A tyrosine near the end of a helix, with methionines nearby and a loop just beyond it, marks the site where a nanobody is modelled on the head-tail connector protein of Limosilactobacillus.

Target: MTVKSLTKFSADQVFMDNLKNYCKIDQNFDDDILIMMVDSAATLIATAISEGSNANLYYNEPRFKIAIMKQVKEDYYERGITADSYRPELSTGINGIINQLRSESSDEN

Starting nanobody: QVQLVETGGGLVQPGGSLRLSCTASGFTSSINYMTWYRQAPGKQRELVAVIITKSGLTNYTDSVRGRFTISRDNTKNMVYLQMNSLKPEDTAVYYCNVGGSDSWGQGTQVTVSS

Here is the predicted structure of the unmutated complex.
Amino acid sequence: MTVKSLTKFSADQVFMDNLKNYCKIDQNFDDDILIMMVDSAATLIATAISEGSNANLYYNEPRFKIAIMKQVKEDYYERGITADSYRPELSTGINGIINQLRSESSDEN
Amino acid sequence: QVQLVETGGGLVQPGGSLRLSCTASGFTSSINYMTWYRQAPGKQRELVAVIITKSGLTNYTDSVRGRFTISRDNTKNMVYLQMNSLKPEDTAVYYCNVGGSDSWGQGTQVTVSS
């Protein structure tokens, strides 16, 4: 271990415990890589919602936390995602969440 | 079975650059992620960088962010670590790893000293 958290998500031990339960991880061997994956996913998802936005702005949004957990699970275990070599490498399984959050931030209703 | 070969280490002055390479072979399934670790004498091995192979997502430990870049050749089983603005505290043996495998290469020594 030696990585430092870069977002509120990976600094939140309750969130990290929930993430490990979601991923069915029973050990601490990968805690450093999980911190890195969470922070990377949070940054990329935030940018996909609003370019350049700070991921911590979404800390109180449960759908954003779910998106992080889905993305990290896929990155940690799964190669079921086929990323287009020219496109962002986020899971297609979180597109609905991203679209909802984009709509809510920019929609003039 | 899984074999990892790290190359590209050497002696360099502070502020210098090095590019490390890792070749992974002998695996039977797709590699989900690739990592670089480092271990200085008398210290625990620490994670340096990670790349998610299909998506290309990357992350770094804070001490190297902005100075090191992990990348992968999608047409080859190779991963790279570009190290710029090297500091004496970057001195270590660098190891790559694939998917949390318990197989390790010999590593490549990086020494940063004036």
């Amino acid at each position: 271990m030696t990585v430092k958290s870069l977002t509120k998500f990976s600094a939140d031990q309750v969130f990290m415990d929930n993430l490990k339960n979601y991923c069915k991880i029973d050990q601490n061997f990968d805690d450093d890589i999980l911190i890195m994956m969470v922070d990377s996913a949070a940054t990329l998802i935030a940018t996909a919602i609003s370019e350049g936005s700070n991921a911590n702005l979404y800390y109180n949004e449960p759908r954003f936390k779910i998106a992080i957990m889905k993305q990290v699970k896929e990155d940690y275990y799964e190669r079921g995602i086929t990323a287009d070599s020219y496109r962002p490498e986020l899971s297609t399984g979180i597109n609905g969440i991203i679209n909802q959050l984009r709509s809510e931030s920019s929609d003039e209703n | 079975q899984v074999q990892l070969v790290e190359t590209g280490g050497g002696l360099v002055q502070p502020g210098g650059s090095l590019r490390l390479s890792c070749t992974a072979s002998g695996f039977t399934s797709s590699i989900n992620y690739m990592t670089w670790y480092r271990q200085a004498p008398g210290k625990q091995r620490e994670l340096v960088a990670v790349i998610i192979t299909k998506s290309g997502l990357t992350n770094y430990t804070d001490s190297v962010r902005g100075r090191f870049t992990i990348s992968r050749d999608n047409t080859k089983n190779m991963v790279y670590l570009q190290m710029n603005s090297l500091k004496p505290e970057d001195t270590a043996v660098y190891y790559c790893n694939v998917g949390g495998s318990d197989s390790w290469g010999q590593g490549t020594q990086v020494t940063v000293s004036s």

All structures and effects described here come from computation, and none was measured by experiment. Residues are numbered sequentially along each chain, not by an antibody scheme.

At the start, the binder's Y33, in CDR1, rests against target I33, M37 and that tyrosine, Y76. Binder framework residue L47 covers target D32, I33 and M36, and CDR2 adds V50, I52 and N59 over the same helix. This is our first working design, and every change is made to the binder.

Trial 1 combines Y33->H and T35->G in CDR1 with S55->F in CDR2. Honestly, the mutant looks like a large step backward in predicted binding. It finds no reliable pose, so its contacts are unknown. T35 and S55 only grazed target I33 and E89, respectively, whereas Y33 covered a greasy patch that a smaller, more polar histidine may suit less well.

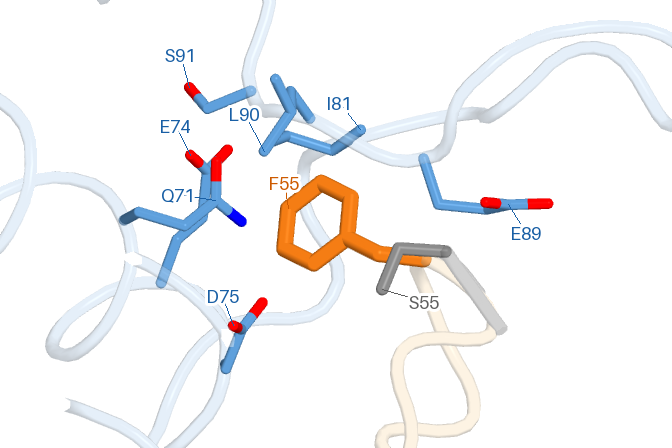
S55->F, overlaid on the earlier pose near target E74, D75 and E89, with the old side chain gray, the new one orange and target residues blue. Throughout, dashed lines are the polar contacts of just the one model drawn; some don't hold up in repeat predictions, and the text doesn't count them.

Trial 2 makes S30->L in CDR1, and V50->L and T53->V in CDR2. This variant should, by prediction, bind far more tightly than the working design. Where serine merely brushed target R79, L30 lies against R79 and G80. L50 keeps valine's contacts with target I33 and M36 and extends to M37, while V53 settles on target G80, where threonine had no stable contact. Binder N32 also gains a hydrogen bond to the backbone of target Y76. Added nonpolar contact probably helps, though no single change can take the credit. All three enter the working design.

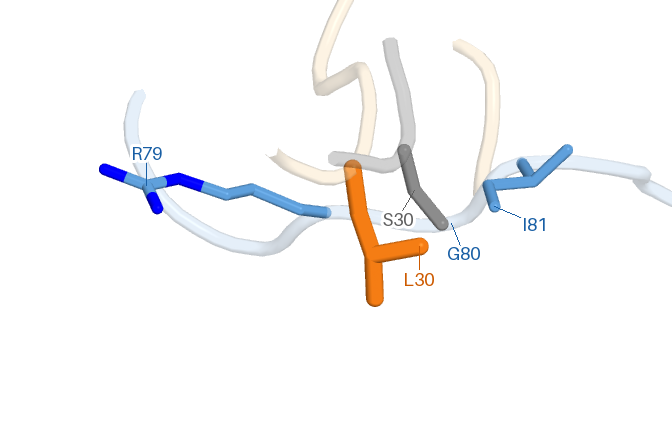
S30->L beside target R79, G80 and I81.

Trial 3 pairs Y33->H with T35->R, both in CDR1. Predicted binding trails that of the working design by a wide margin. H33 keeps target M37 and Y76 but lets go of I33. R35 now touches that isoleucine and forms a salt bridge with target D30, yet binder K54 leaves target E74 and ends up near the like charge of R87. A new salt bridge does not guarantee a better interface.

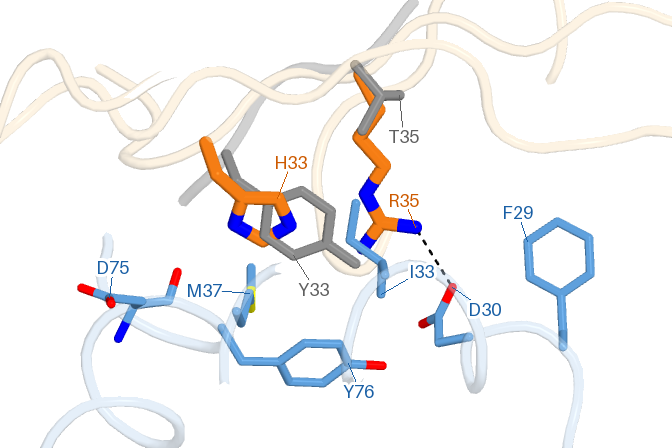
Y33->H and T35->R among target D30, I33, M37 and Y76.

Trial 4 tries Y33->I with S55->E. The predicted outcome is a large loss of binding, with no dependable pose. Isoleucine is hydrophobic but lacks the flat ring that spanned target I33, M37 and Y76. Binder S55 had a backbone hydrogen bond with target E89, so a glutamate there may also bring like charges together.

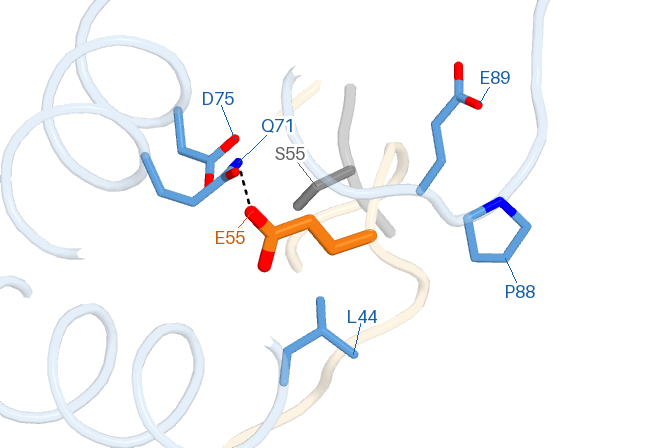
S55->E near target D75, P88 and E89.

Trial 5 introduces L30->Y and L50->D. In the model, this mutant looks like a major setback and never settles convincingly on the target. Aspartate would place a charge where leucine lay against target I33, M36 and M37, which is usually costly. Tyrosine may also be too bulky for the spot beside target R79 and G80.

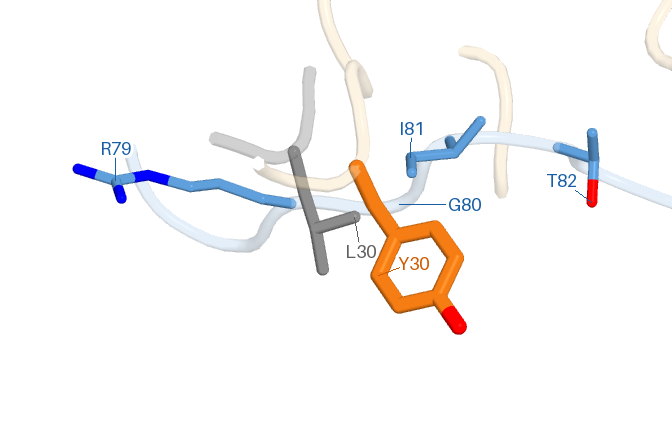
L30->Y, overlaid on the earlier pose beside target R79, G80 and I81.

Trial 6 makes I31->W in CDR1 and I52->K in CDR2. The variant is expected to bind less tightly than the working design. The pose shifts, and K52 trades isoleucine's packing on target M37 and D75 for contact with S40 and L44 and salt bridges to D75 and E89. W31 touches target G80 but lacks the earlier backbone hydrogen bond to it. Binder L30 comes off the target loop, and N32 loses its bond to target Y76. These CDR1 losses seem to outweigh the new charge pairs.

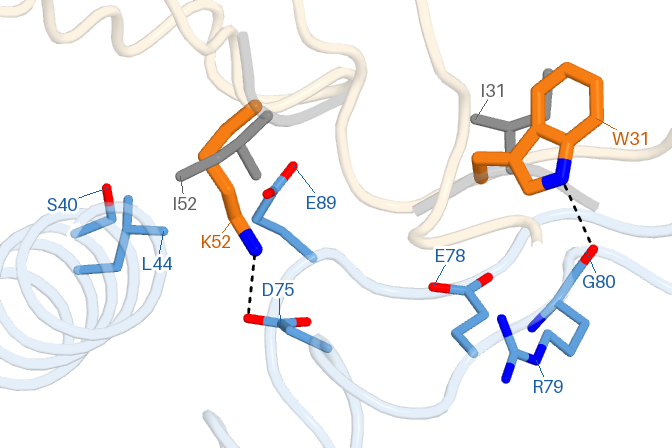
I52->K and I31->W near target D75, G80 and E89, with the old binder laid onto the new pose.

Trial 7 tests I31->L in CDR1 with L57->V in CDR2. Computed binding surpasses that of the working design. L31 preserves the backbone hydrogen bond with target G80, and neighboring L30 gains one from its own backbone to target R79. The shorter V57 stays on target L44 and P88 but gives up S40, as does the backbone of binder T58. CDR1 may sit better against the loop, although the contacts do not fully explain the gain. Both changes are kept.

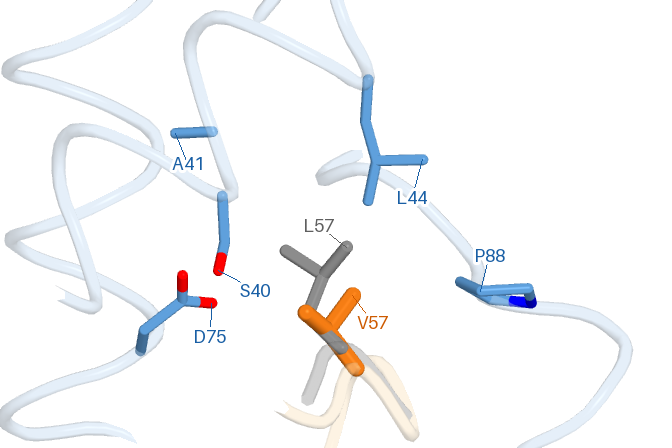
L57->V near target S40, L44 and P88.

Trial 8 brings together L30->I in CDR1, and G56->E and N59->D in CDR2. The computed result is a steep loss of binding, and no pose can be trusted. N59 had hydrogen bonds to target S40 and the backbone of M36, and aspartate cannot donate such bonds. Glutamate adds bulk and charge where glycine skimmed target A83, D84 and S85, while isoleucine reshapes the side chain resting on target R79. Any of these could be responsible.

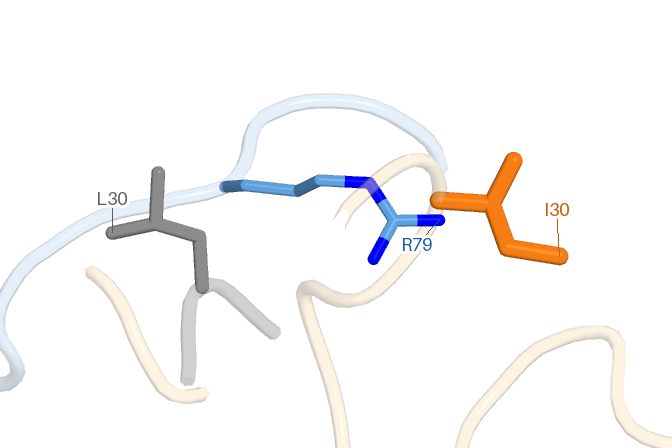
L30->I, overlaid on the earlier pose beside target R79.

Trial 9 makes L30->Q, Y33->N and G56->V. Honestly, the prediction for this mutant looks much worse, and it offers no credible pose. Polar amides replace both the leucine on target R79 and the ring on target I33, M37 and Y76, plausibly weakening each contact. Valine may also restrict a backbone that glycine left flexible.

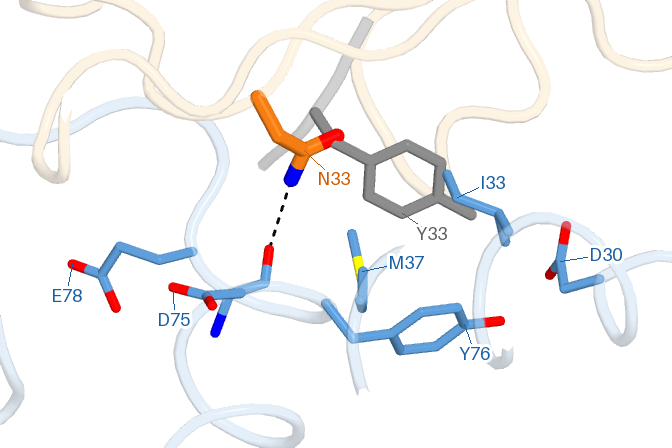
Y33->N near target I33, M37 and Y76.

Trial 10 tries Y33->W with L50->Y. The variant should bind far less tightly, according to the model. W33 meets the same target residues as tyrosine, and Y50 adds target I33 and a hydrogen bond to the backbone of M36. However, the pose shifts, pulling binder L30 off target R79 and binder I52 off target M37. The larger rings may together be more than this patch can accommodate.

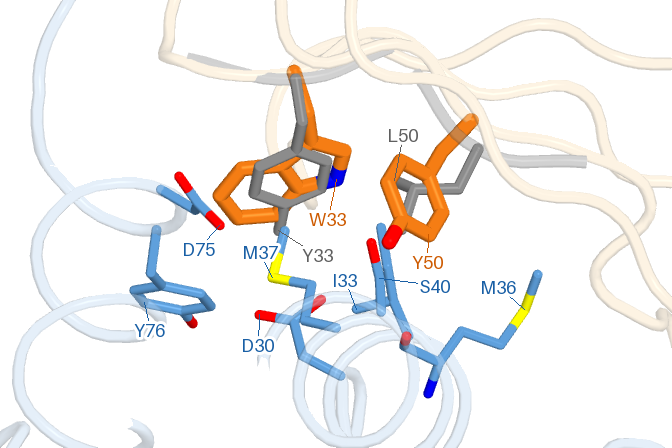
Y33->W and L50->Y against target I33, M36, M37 and Y76.

Trial 11 pairs N32->R with Y33->F in CDR1. Predicted binding exceeds that of the working design. R32 retains asparagine's hydrogen bond to the backbone of target Y76, and its long side chain also lies against Y77. F33 covers target I33, M37 and Y76 as before, suggesting that the tyrosine hydroxyl is dispensable. Binder L50 picks up target I33, while I52 leaves M37. The gain belongs to the pair, and both join the working design.

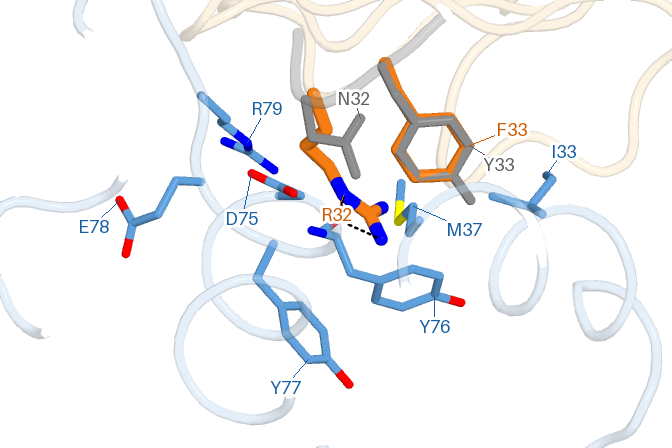
Y33->F and N32->R near target I33, M37, Y76 and Y77.

Trial 12 makes S55->E and V57->I in CDR2. The modelled outcome is a large drop in binding. The nanobody adopts a different pose, in which E55 touches target L44 but sits close to the like charge of E89. Valine had rested on target L44 and E89, whereas I57 only skims T43 and L44. Repulsion between the glutamates is a plausible contributor.

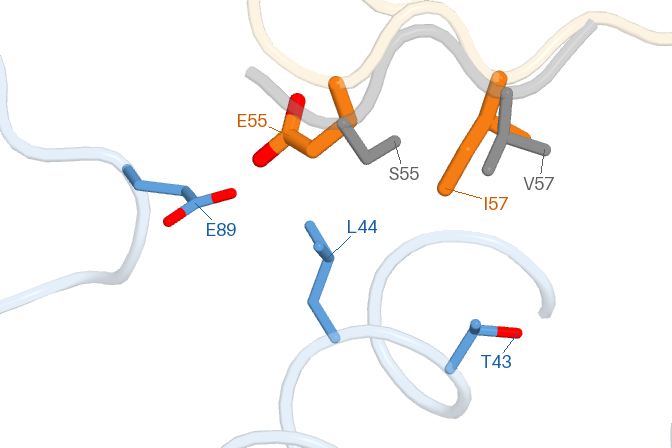
S55->E and V57->I near target T43, L44 and E89, with the old binder laid onto the new pose.

Trial 13 combines L30->I, G56->F and V57->T. This mutant looks like a big step back in computed binding. I30 touches target R79, G80 and I81 just as leucine does, and F56 leans on target R87, which glycine hardly reached. The more polar T57 loses valine's firm contact with target L44 and E89. That may matter, but the contacts leave the size of the drop unexplained.

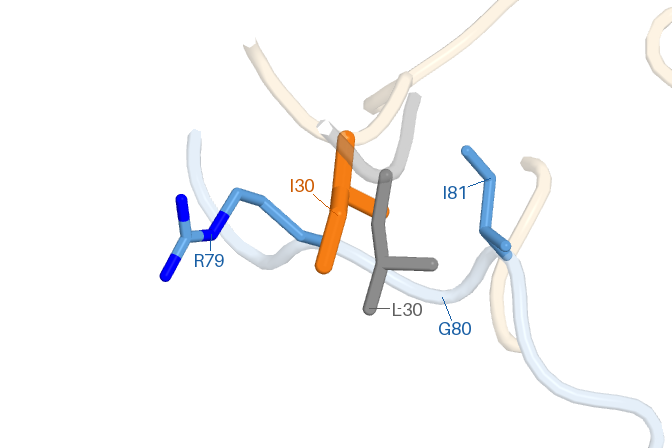
L30->I beside target R79, G80 and I81.

Trial 14 tests K54->S and T58->R in CDR2. The variant is predicted to bind about as well as the working design. Position 54 exchanges a salt bridge with target E74 for a backbone hydrogen bond with target R87, and binder S55 slips off target E89. R58, like threonine, scarcely reaches target S40. The salt bridge appears replaceable, but without a gain neither change is kept.

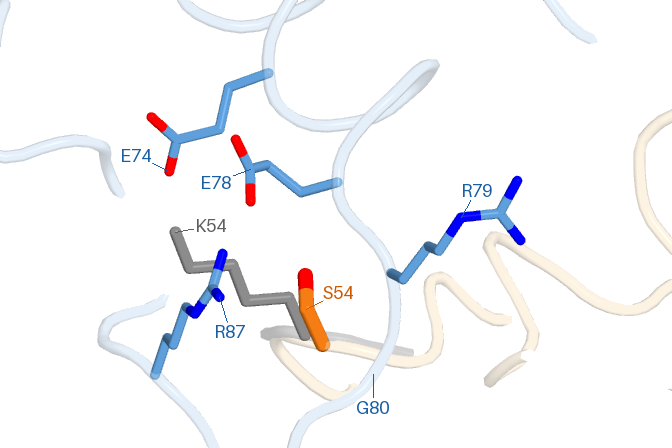
K54->S near target E74 and R87.

Trial 15 introduces L30->T and I52->Y. Modelled binding falls far short of the working design's. The pose shifts as Y52 hydrogen-bonds to target D75, which isoleucine simply touched, and spreads over S40, L44 and E89. T30 leaves target R79, G80 and I81 for Y86. Binder R32 finds salt bridges with target E74 and D75, but CDR1 loses its hydrogen bonds to target G80 and Y76, and F33 leaves target I33. As in trial 6, a larger residue at 52 accompanies a displaced CDR1.

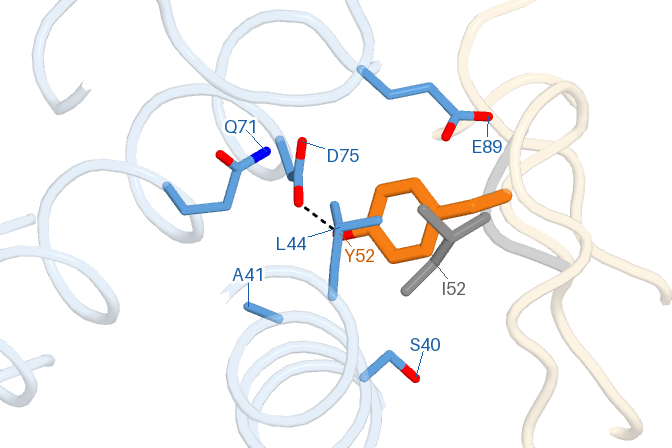
I52->Y near target S40, L44, D75 and E89, with the old binder laid onto the new pose.

Trial 16 makes L30->V and I52->T. The expected outcome is a heavy loss of binding. V30 holds target R79 but no longer reaches G80 or I81, while T52 stays on target D75. Binder S55 gains hydrogen bonds to target D75 and E89, but the K54 salt bridge goes, along with V57's contact on target E89. The smaller side chains probably fill the interface less well.

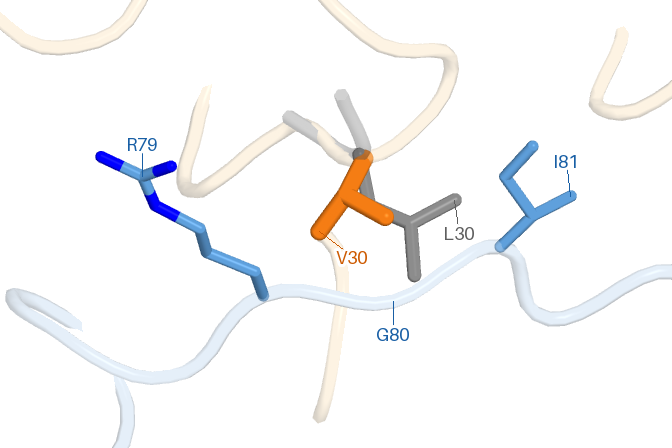
L30->V beside target R79, G80 and I81.

Trial 17 tries R32->L with K54->L. Honestly, the mutant looks far weaker in the prediction, which yields no reliable pose. Leucine side chains can supply neither R32's hydrogen bond to target Y76 nor K54's salt bridge with target E74. Since trial 14 tolerated losing that bridge, suspicion falls on position 32, though leucine at 54 may have its own cost.

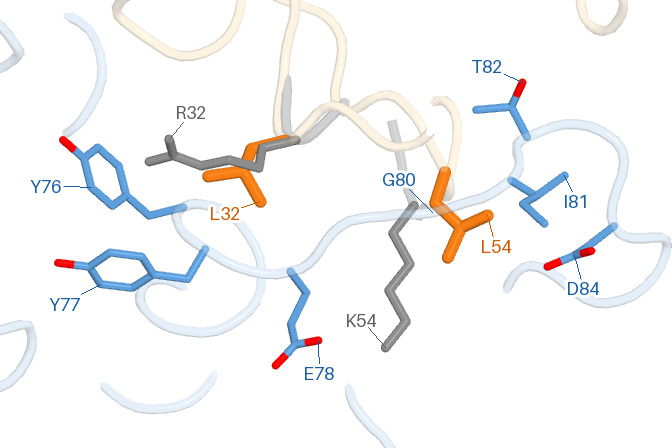
R32->L and K54->L, overlaid on the earlier pose near target Y76, Y77 and G80.

Trial 18 pairs L30->S with V57->I. The variant should bind less tightly than the working design in the model. I57 keeps valine's contacts with target L44 and E89. S30 makes hydrogen bonds with target R79 and G80 but gives up leucine's packing on R79 and I81, and those bonds apparently do not make up the difference.

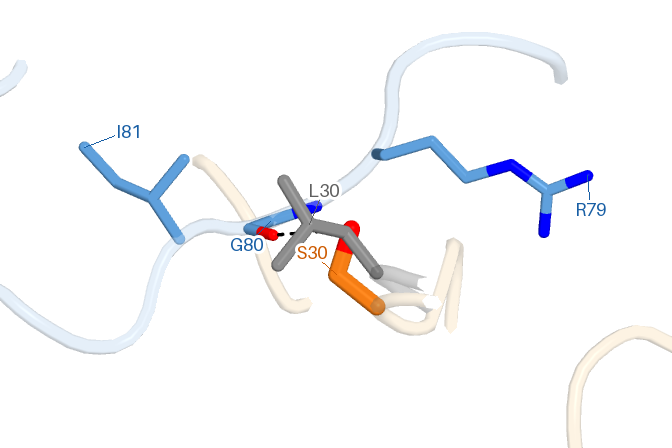
L30->S beside target R79, G80 and I81.

The best design overall is the one from trial 11, carrying S30->L, I31->L, N32->R, Y33->F, V50->L, T53->V and L57->V. Its interface is modelled with confidence, and its predicted binding is far better than that of the starting nanobody.

Final nanobody: QVQLVETGGGLVQPGGSLRLSCTASGFTSLLRFMTWYRQAPGKQRELVALIIVKSGVTNYTDSVRGRFTISRDNTKNMVYLQMNSLKPEDTAVYYCNVGGSDSWGQGTQVTVSS

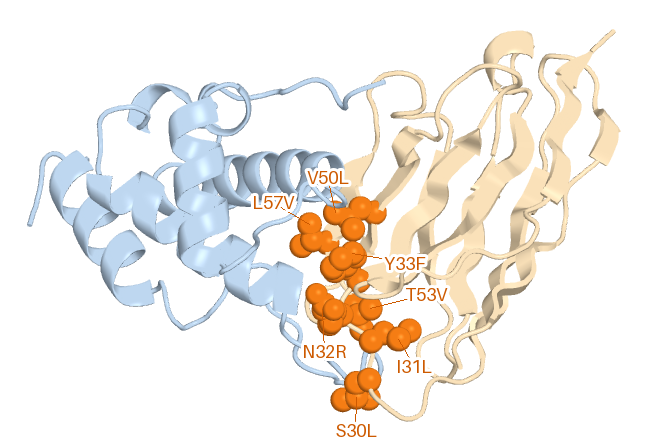
The final complex, with the target pale blue, the binder pale orange and side chains that differ from the start as orange spheres.

The predictions favor a binder that covers the hydrophobic patch of target I33, M36, M37 and Y76 while holding the loop from R79 to I81. On the patch, they favor a phenylalanine-sized ring at binder position 33 and leucines at 47 and 50, with N59 hydrogen-bonding alongside. On the loop, they favor leucine at 30, valine at 53 and a leucine at 31 whose backbone pairs with target G80. Position 32 appears to need a hydrogen-bond donor for the backbone of target Y76, with arginine also reaching Y77. In CDR2, isoleucine at 52 and valine at 57 fit against target D75 and L44, respectively, while 54 and 58 allow some freedom.

The predictions disfavor small polar residues at binder positions 30 and 33, extra bulk at 33, 50 or 52, acids at 50 or beside target E89, and new salt bridges that come at the expense of CDR1's hold. Because every trial combined changes, these preferences are inferences from patterns across variants.